# Reshaping a helical minibinder against a MarR family regulator

The target was a MarR family transcriptional regulator from Bacillaceae, possibly just one domain of it.

Target sequence: MPITTRRIYEDPSKDDGLRILVDGIWPRGVSKGKAQLDEWLKSVAPSKELRQWFNHENDKFEEFERLYTKELENDQKKQEGFQTLKEYAQDQKVTILFGSKETTYNHANVLARLLKENR

Starting design: NSPEENARAFRKLFAAAVRVYKIFARERARGASEARLRELRRLLRKLVRLMLRVVYRSGGNPERRQRVRELVEAYN

The predicted pose of the binder on its target:
């Protein structure tokens, strides 16, 4: 099933399927009513340490991607969160929501890529 | 599946999820271990997945979708 990413600040669309937020911290300025989330899956978010090291520095993205993938493989809570996304995506369209202004070099797109690579 | 079959499937799954949630809520109030609560959340997640499949298959019924969202918020 299709997997897409969108900023949580964009208006919800009927075409979003399941709307799942993957940030570790609730995005500033968004009410729950307006977000129309099906789930806030914060357990899958990068660790605080990794997020702080990355610090929105796009030239670090390749290494961020590698380190985040290791976190997803080695952390039981993150692995369970990733498995939840994978199971949802087997059943229906999933839109992964994130707060960052950076729409390309972010953890939501890493998750989307990893989900698409699974057969 | 007919609309009637989808409605029956959703009702059965929702009833099961409410029963598991009541156990979860009672055990959380009693101070159950994180491992035990995680096990109950995992069961709730399986039921939520099945309900979302029924909702999707039946055209995305907004009332049923909202009931599922409320349940997910309750056990998180």
């Amino acid at each position: 099933m299709p997997i897409t990413t969108r900023r949580i600040y964009e208006d919800p669309s009927k075409d979003d399927g399941l709307r799942i937020l993957v940030d570790g911290i609730w995005p500033r300025g968004v009410s729950k009513g307006k977000a129309q989330l099906d789930e806030w899956l914060k357990s899958v978010a990068p660790s605080k340490e990794l997020r702080q090291w990355f610090n929105h520095e796009n030239d670090k993205f390749e290494e961020f991607e590698r380190l985040y993938t290791k976190e997803l493989e080695n952390d039981q809570k993150k692995q369970e969160g990733f498995q939840t996304l994978k199971e949802y995506a087997q059943d229906q369209k999933v839109t992964i929501l994130f707060g960052s202004k950076e729409t390309t070099y972010n953890h939501a797109n890493v998750l989307a890529r990893l989900l698409k690579e699974n057969r | 599946n007919s609309p009637e079959e989808n409605a029956r499937a959703f009702r059965k799954l929702f009833a099961a999820a409410v029963r598991v949630y009541k156990i979860f809520a009672r055990e959380r109030a009693r101070g159950a271990s994180e491992a035990r609560l995680r096990e109950l959340r995992r069961l709730l997640r399986k039921l939520v997945r099945l309900m979302l499949r029924v909702v999707y298959r039946s055209g995305g019924n907004p009332e049923r979708r909202q009931r599922v969202r409320e349940l997910v918020e309750a056990y998180n």

The starting design, a 76-residue minibinder, met the target with its second and third helices. On helix 2, Arg42 and Arg45 formed salt bridges with target Glu80 and Glu39, while Arg49 and Arg53 both paired with target Asp91. Leu52 and Tyr56 supplied packing. On helix 3, Arg65 and Arg69 converged on target Asp38, and Val72 rested against target Glu39.

Every structure and binding outcome here is a computer model's prediction, with nothing measured. Each round modified the running best, initially the starting design, and was judged against it.

## Round 1: leucine 52 to isoleucine, tyrosine 56 to lysine

On helix 2, Leu52 had packed against target Leu18 and Tyr88, and Tyr56 against target Met1 and Gln92. Together, the substitutions were predicted to diminish binding sharply, and no reliable pose emerged. Isoleucine branches closer to the backbone and lysine lacks a ring, so either could have spoiled the packing.

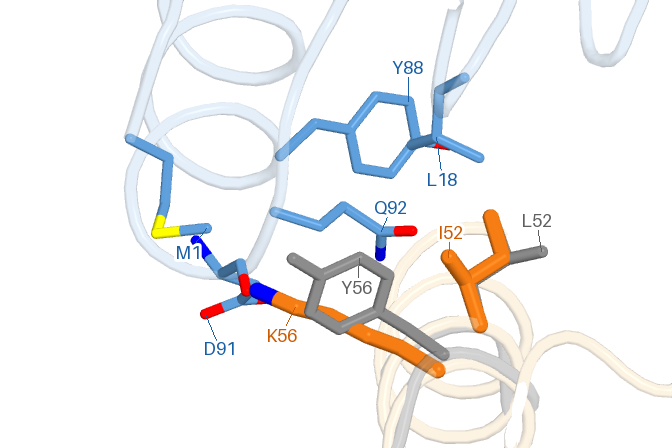
Ile52 and Lys56 overlaid on the earlier pose near target Leu18, Tyr88 and Gln92, with old side chains gray, new ones orange and target residues blue. The close-ups each come from a single predicted structure, whose polar contacts are dashed; only those that persist from model to model count as bonds in the text.

## Round 2: arginine 65 to serine

Arg65 had hydrogen-bonded to the backbone of target Gly17 and formed a salt bridge with target Asp38. The variant was predicted to bind far worse and could not be placed confidently. Serine is short and neutral, so it probably could not span the two partners.

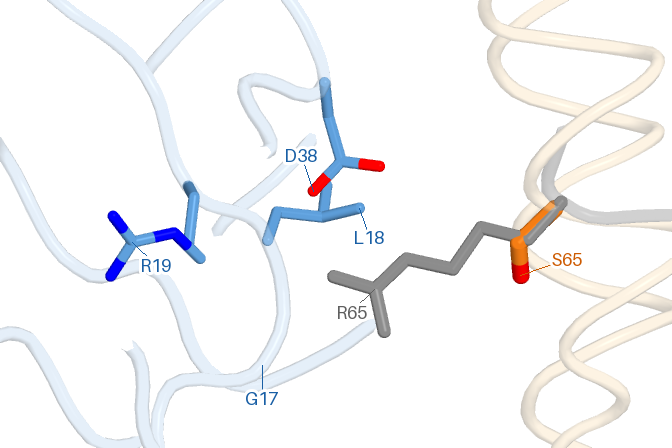
Ser65 overlaid on the earlier pose near target Gly17 and Asp38.

## Round 3: proline 3 to alanine, leucine 52 to tryptophan

Pro3, on helix 1, had no lasting target contact, whereas Leu52 lay against target Leu18 and Tyr88. This pair was predicted to boost binding greatly and became the running best.

Trp52 kept both contacts, added packing on target Asp38 and hydrogen-bonded to target Glu39. Binder Arg69 gained hydrogen bonds to the backbone of target Gln36 and Leu37, although Arg53 lost its salt bridge. Tryptophan's broad ring and NH donor plausibly suited this partly greasy, partly acidic patch. Ala3 stayed clear of the target, but neither substitution was tested alone.

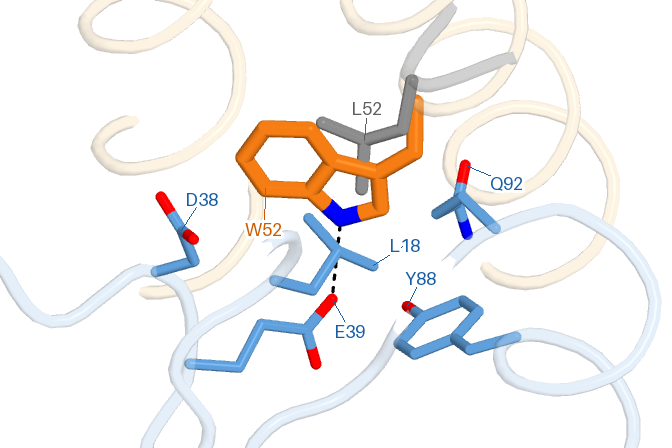
Leucine 52 to tryptophan among target Leu18, Asp38, Glu39 and Tyr88.

## Round 4: arginine 49 to lysine, arginine 65 to tyrosine

Arg49 had packed on target Glu87, Tyr88 and Asp91, salt-bridging both acids and hydrogen-bonding to target Gln90. Arg65 had linked target Gly17 and Asp38. Predicted binding fell steeply, leaving no dependable pose. Both substitutions removed a guanidinium, arginine's flat, charged tip that can donate several hydrogen bonds, so either might have been responsible.

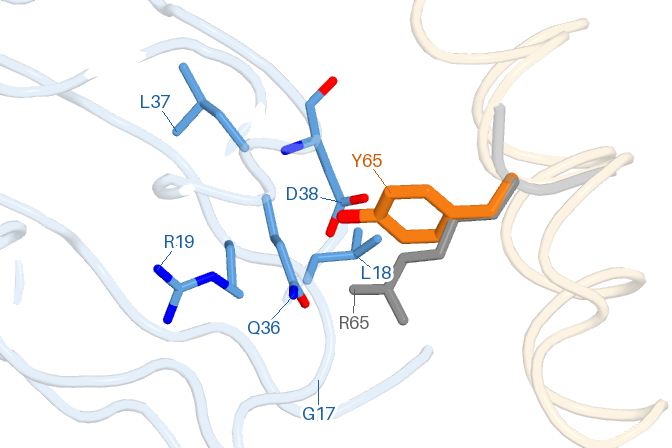
Tyr65 overlaid on the earlier pose near target Gly17, Leu37 and Asp38.

## Round 5: arginine 38 to lysine, arginine 65 to glutamate

Binder Arg38, on helix 2, had leaned on target Gln76 and Glu80, while Arg65 held target Gly17 and Asp38. The design was predicted to bind much worse, with its placement uncertain. Glu65 would bring a negative charge toward target Asp38, a likely source of repulsion, though Lys38's share was unknown.

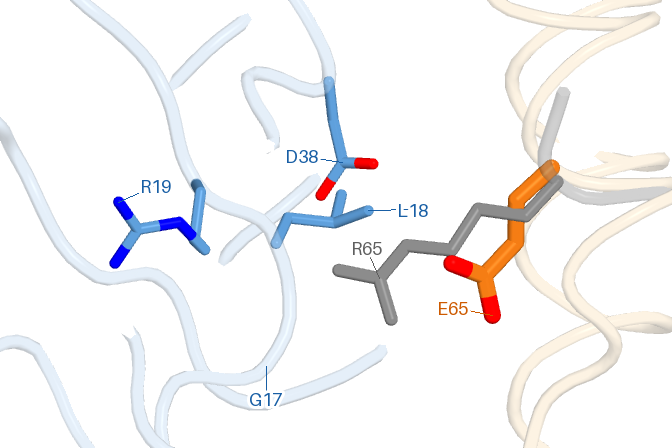
Glu65 overlaid on the earlier pose near target Gly17 and Asp38.

## Round 6: asparagine 1 to serine

Asn1, at the binder's amino terminus, had made no steady target contact. Predicted binding was essentially unchanged, and the substitution was not kept. Ser1 also stayed off the interface, which probably explained the indifference.

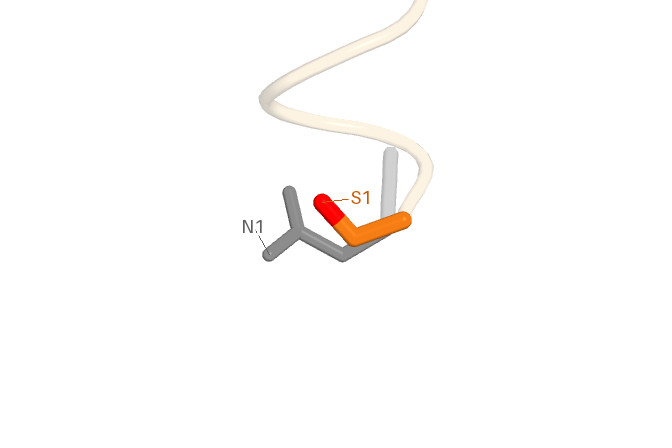
Asparagine 1 to serine, with no target residue close enough to draw.

## Round 7: arginine 49 to lysine

Arg49 had engaged target Glu87, Tyr88, Gln90 and Asp91. On its own, lysine was predicted to diminish binding.

Lys49 still packed on target Glu87 and Tyr88 and paired with target Asp91, as binder Arg53 now did again. The salt bridge to target Glu87 and the hydrogen bond to target Gln90 disappeared. A single amine apparently could not serve as many partners. The loss was smaller than in round 4, implicating Tyr65 there.

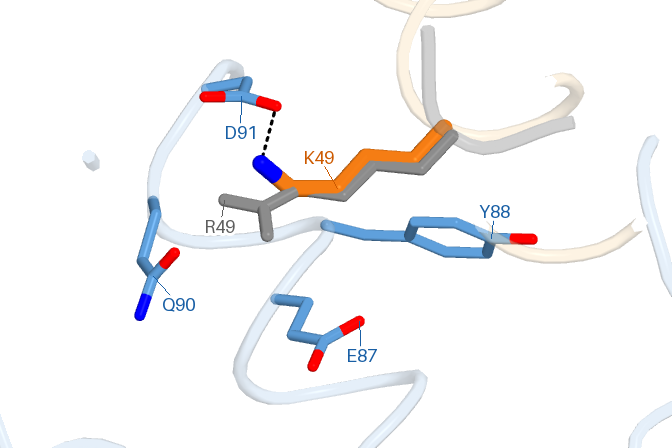
Arginine 49 to lysine beside target Glu87, Tyr88, Gln90 and Asp91.

## Round 8: arginine 38 to methionine, arginine 65 to phenylalanine

Binder Arg38 had rested on target Gln76 and Glu80, and Arg65 had bonded to target Gly17 and Asp38. The model predicted far worse binding and found no convincing pose. Both replacements put nonpolar groups beside acids, and phenylalanine could form neither of Arg65's bonds, but their effects could not be separated.

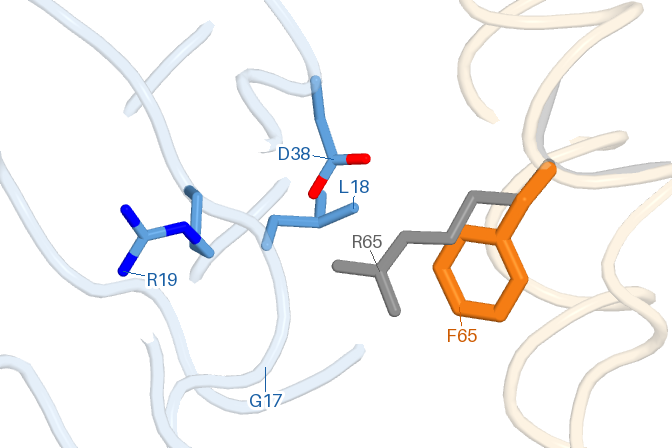
Phe65 overlaid on the earlier pose near target Gly17 and Asp38.

## Round 9: arginine 65 to leucine

Arg65 had tied helix 3 to target Gly17 and Asp38. Leucine was predicted to diminish binding severely, and no trustworthy pose remained. Leucine favors helices and is bulkier than serine, which suggested that the missing ingredient was arginine's long, polar reach.

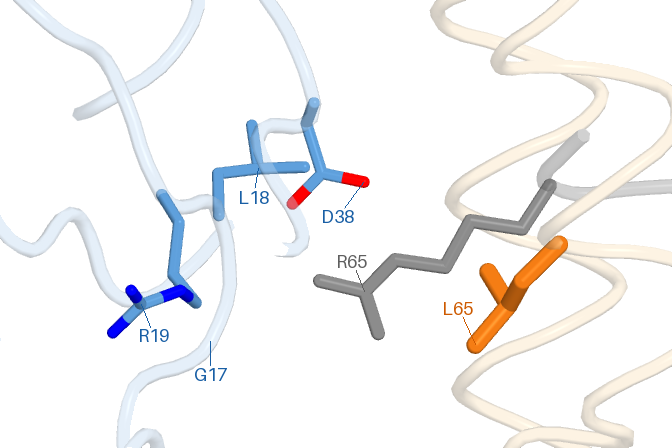
Arginine 65 to leucine near target Gly17 and Asp38.

## Round 10: arginine 38 to glutamine, tryptophan 52 to glutamate

Binder Arg38 had contacted target Gln76 and Glu80. Trp52 had covered target Leu18, Asp38 and Tyr88 and hydrogen-bonded to target Glu39. This combination was predicted to bind far worse and had no well-defined pose. Glu52 would remove the ring and place an acid beside two target acids, a plausible cause, although Gln38 may have contributed.

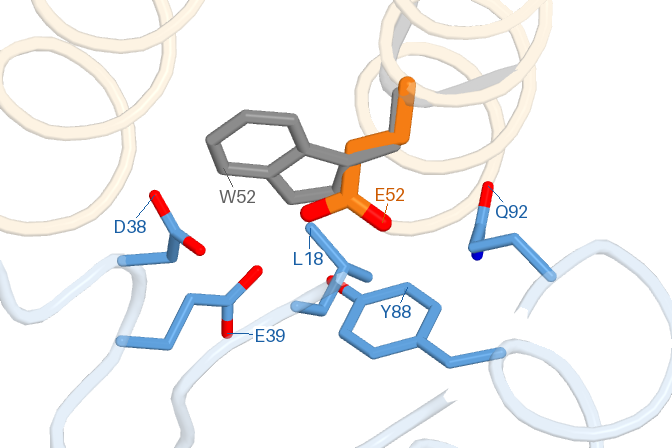
Glu52 overlaid on the earlier pose near target Leu18, Asp38, Glu39 and Tyr88.

## Round 11: arginine 49 to tyrosine

Arg49 had bridged target Glu87 and Asp91 while also contacting target Tyr88 and Gln90. The variant was predicted to bind worse.

Tyr49 packed on target Glu87 and Tyr88 and hydrogen-bonded to target Asp91, but both salt bridges and the bond to target Gln90 were gone. Binder Arg69 also stopped packing on target Leu37. As with lysine, partial packing seemed insufficient without the full polar network.

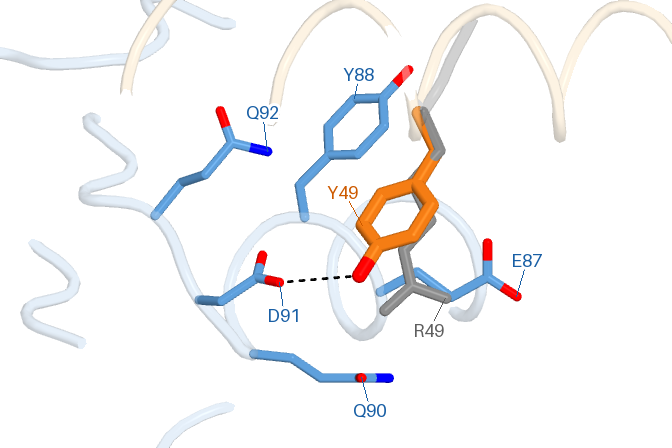
Arginine 49 to tyrosine beside target Glu87, Tyr88, Gln90 and Asp91.

## Round 12: valine 48 to arginine, tryptophan 52 to leucine

Val48, on helix 2, had only grazed target Glu39 and Tyr88, while Trp52 contacted both, along with target Leu18 and Asp38. A large drop in binding was predicted, with no credible pose. Restoring leucine presumably surrendered tryptophan's extra contacts. However, the starting design had docked with Leu52, so crowding by Arg48 may also have mattered.

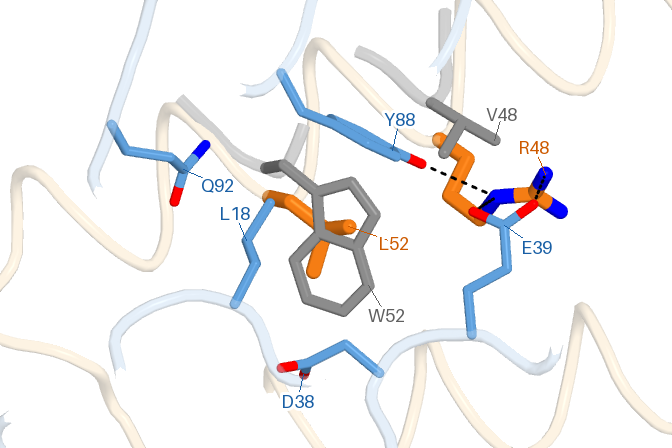
Tryptophan 52 to leucine and valine 48 to arginine near target Leu18, Glu39 and Tyr88.

## Round 13: arginine 49 to tyrosine, arginine 65 to lysine

Arg49 had paired with target Glu87 and Asp91, and Arg65 with target Asp38 and the Gly17 backbone. The two substitutions were predicted to diminish binding greatly.

Tyr49 retained packing and hydrogen-bonded to target Asp91, but Lys65 merely brushed target Asp38. Binder Tyr56 picked up target Gly17 and Leu18, and Arg53 regained its salt bridge, while Arg69 lost its bond to target Gln36. Tyr49 alone had cost less, suggesting that positive charge without arginine's geometry was inadequate at position 65.

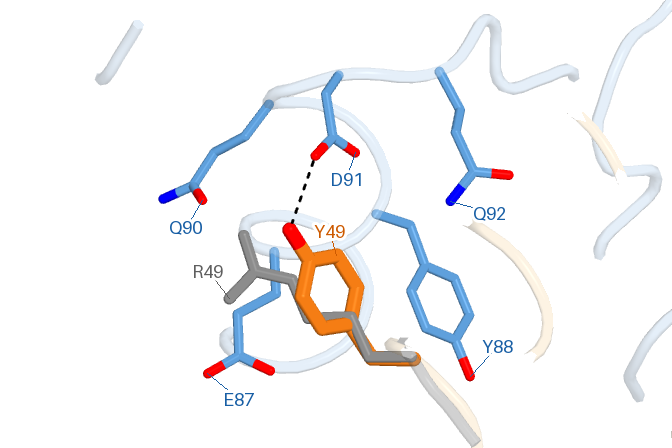
Arginine 49 to tyrosine near target Glu87, Tyr88 and Asp91.

## Round 14: tyrosine 56 to arginine

In the running best, Tyr56 had packed on target Gln92. With arginine there, the design was predicted to bind much worse.

Arg56 hydrogen-bonded to the backbone of target Asp91, and binder Arg41 and Arg49 gained bonds to target Glu80 and Glu87, respectively. On helix 3, however, Arg65 lost target Gly17, and Arg69 lost its bond to target Gln36 and its packing on target Leu37. The ring may have helped seat both helices, consistent with round 1.

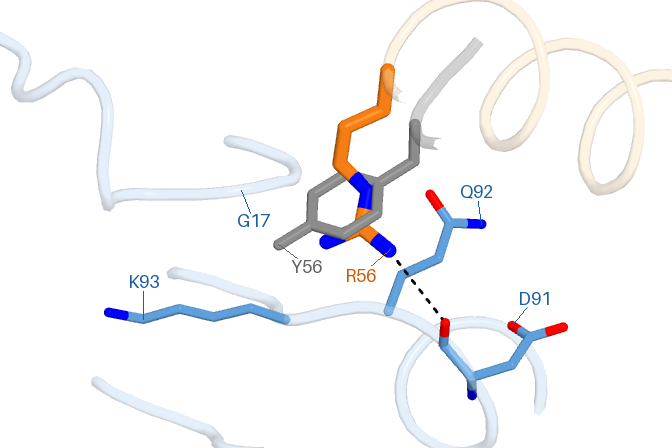
Tyrosine 56 to arginine near target Gly17, Asp91 and Gln92.

## Round 15: asparagine 76 to glycine

Asn76, the binder's carboxy-terminal residue, had made only glancing contact with target Trp40. Glycine was predicted to boost binding, and this design became the running best.

Gly76 had no steady target contact. Binder Arg41 gained a salt bridge with target Glu80 as Arg38 left that residue, and Arg69 added packing on target Gln36. Removing the side chain perhaps let the binder settle, but the contacts offered no direct explanation.

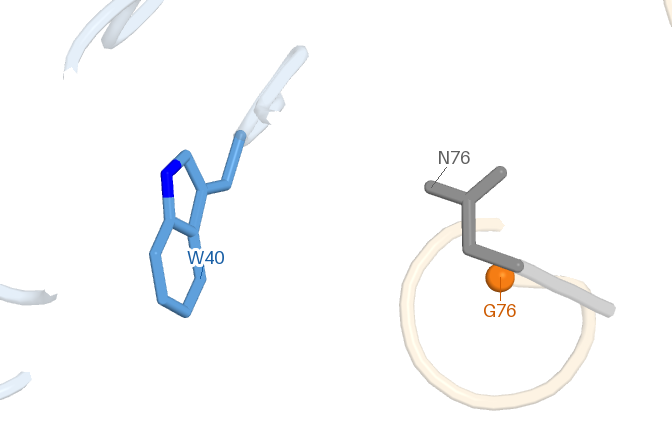
Asparagine 76 to glycine near target Trp40.

## Round 16: alanine 9 to arginine, leucine 43 to alanine

Neither Ala9 on helix 1 nor Leu43 on helix 2 had consistently touched the target. The pair left predicted binding about the same and was not carried forward. Both replacements also lay outside the interface, so the added positive charge apparently found no partner.

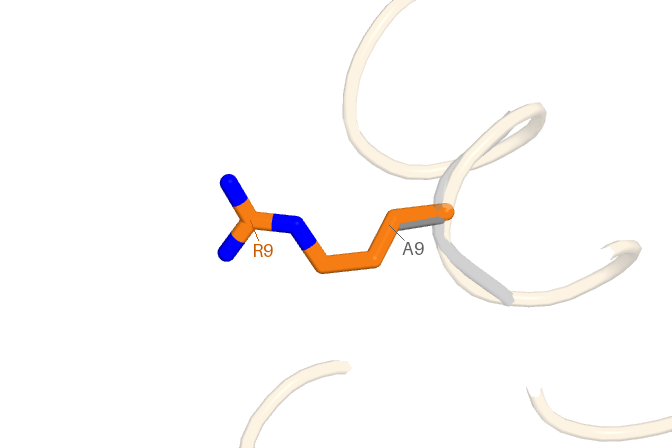
Alanine 9 to arginine, with no target residue within drawing range.

## Round 17: leucine 43 to alanine

Leu43 had no lasting target contact. Trimming it alone made little difference to predicted binding, and the running best stood. Ala43 made no steady contact either, suggesting that round 16 had combined two neutral substitutions rather than two that cancelled.

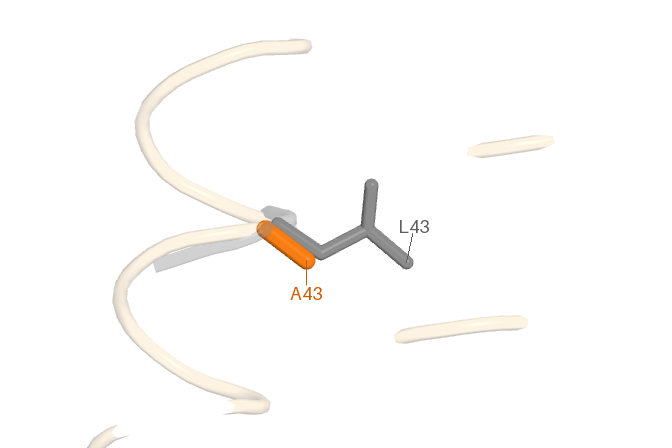
Leucine 43 to alanine, with no target residue near enough to show.

## Round 18: arginine 65 to histidine, glutamate 73 to proline

On helix 3, Arg65 had joined target Gly17 and Asp38, and Glu73 had formed a salt bridge with target Lys32. The variant was predicted to bind far worse.

His65 packed on and hydrogen-bonded to target Asp38 but reproduced neither the salt bridge nor the bond to target Gly17, which binder Tyr56 now touched. Pro73 lost contact with the target and may have distorted the helix. Either substitution could have driven the decline.

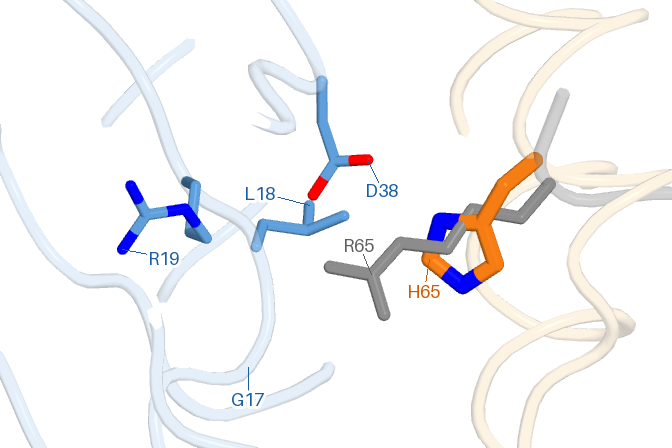
Arginine 65 to histidine near target Gly17 and Asp38.

## What the target wants from a binder

The overall best came from round 15, carrying proline 3 to alanine, leucine 52 to tryptophan and asparagine 76 to glycine. It had a confidently modelled interface and was predicted to bind far better than the starting design.

Final design: NSAEENARAFRKLFAAAVRVYKIFARERARGASEARLRELRRLLRKLVRLMWRVVYRSGGNPERRQRVRELVEAYG

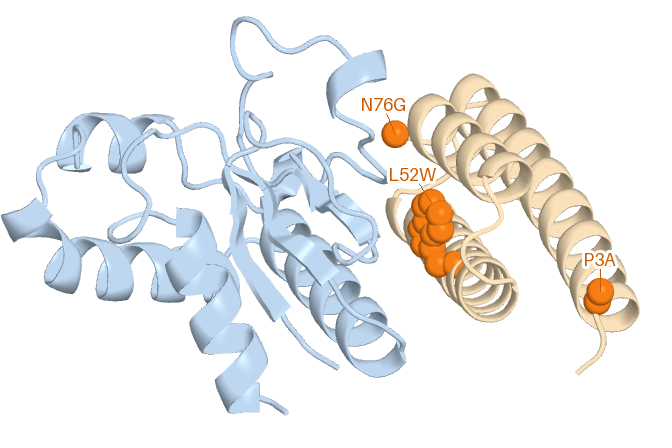
The final complex, with the target pale blue, the binder pale orange and side chains that differ from the start as orange spheres.

The predictions favor arginines placed to meet several partners on this acidic surface. Binder position 65 needs arginine to span target Asp38 and the Gly17 backbone: every variant replacing it was predicted to bind far worse, although only serine and leucine were tested alone. Position 49 prefers arginine to lysine or tyrosine for reaching target Glu87, Gln90 and Asp91. Binder Arg41, Arg45, Arg69 and Glu73 formed further salt bridges, but none was tested individually.

The predictions also favor two aromatic side chains on helix 2: tyrosine at 56 against target Gln92, and probably tryptophan at 52, covering target Leu18 and Tyr88 while hydrogen-bonding to target Glu39. Glycine is preferred over asparagine at 76, and positions 1, 9 and 43 tolerated the substitutions tried.

They argue against treating lysine as equivalent to arginine or trading Tyr56 for a positive charge. More tentatively, they disfavor acids facing target Asp38 and Glu39, a bulky side chain at position 48, and proline in helix 3.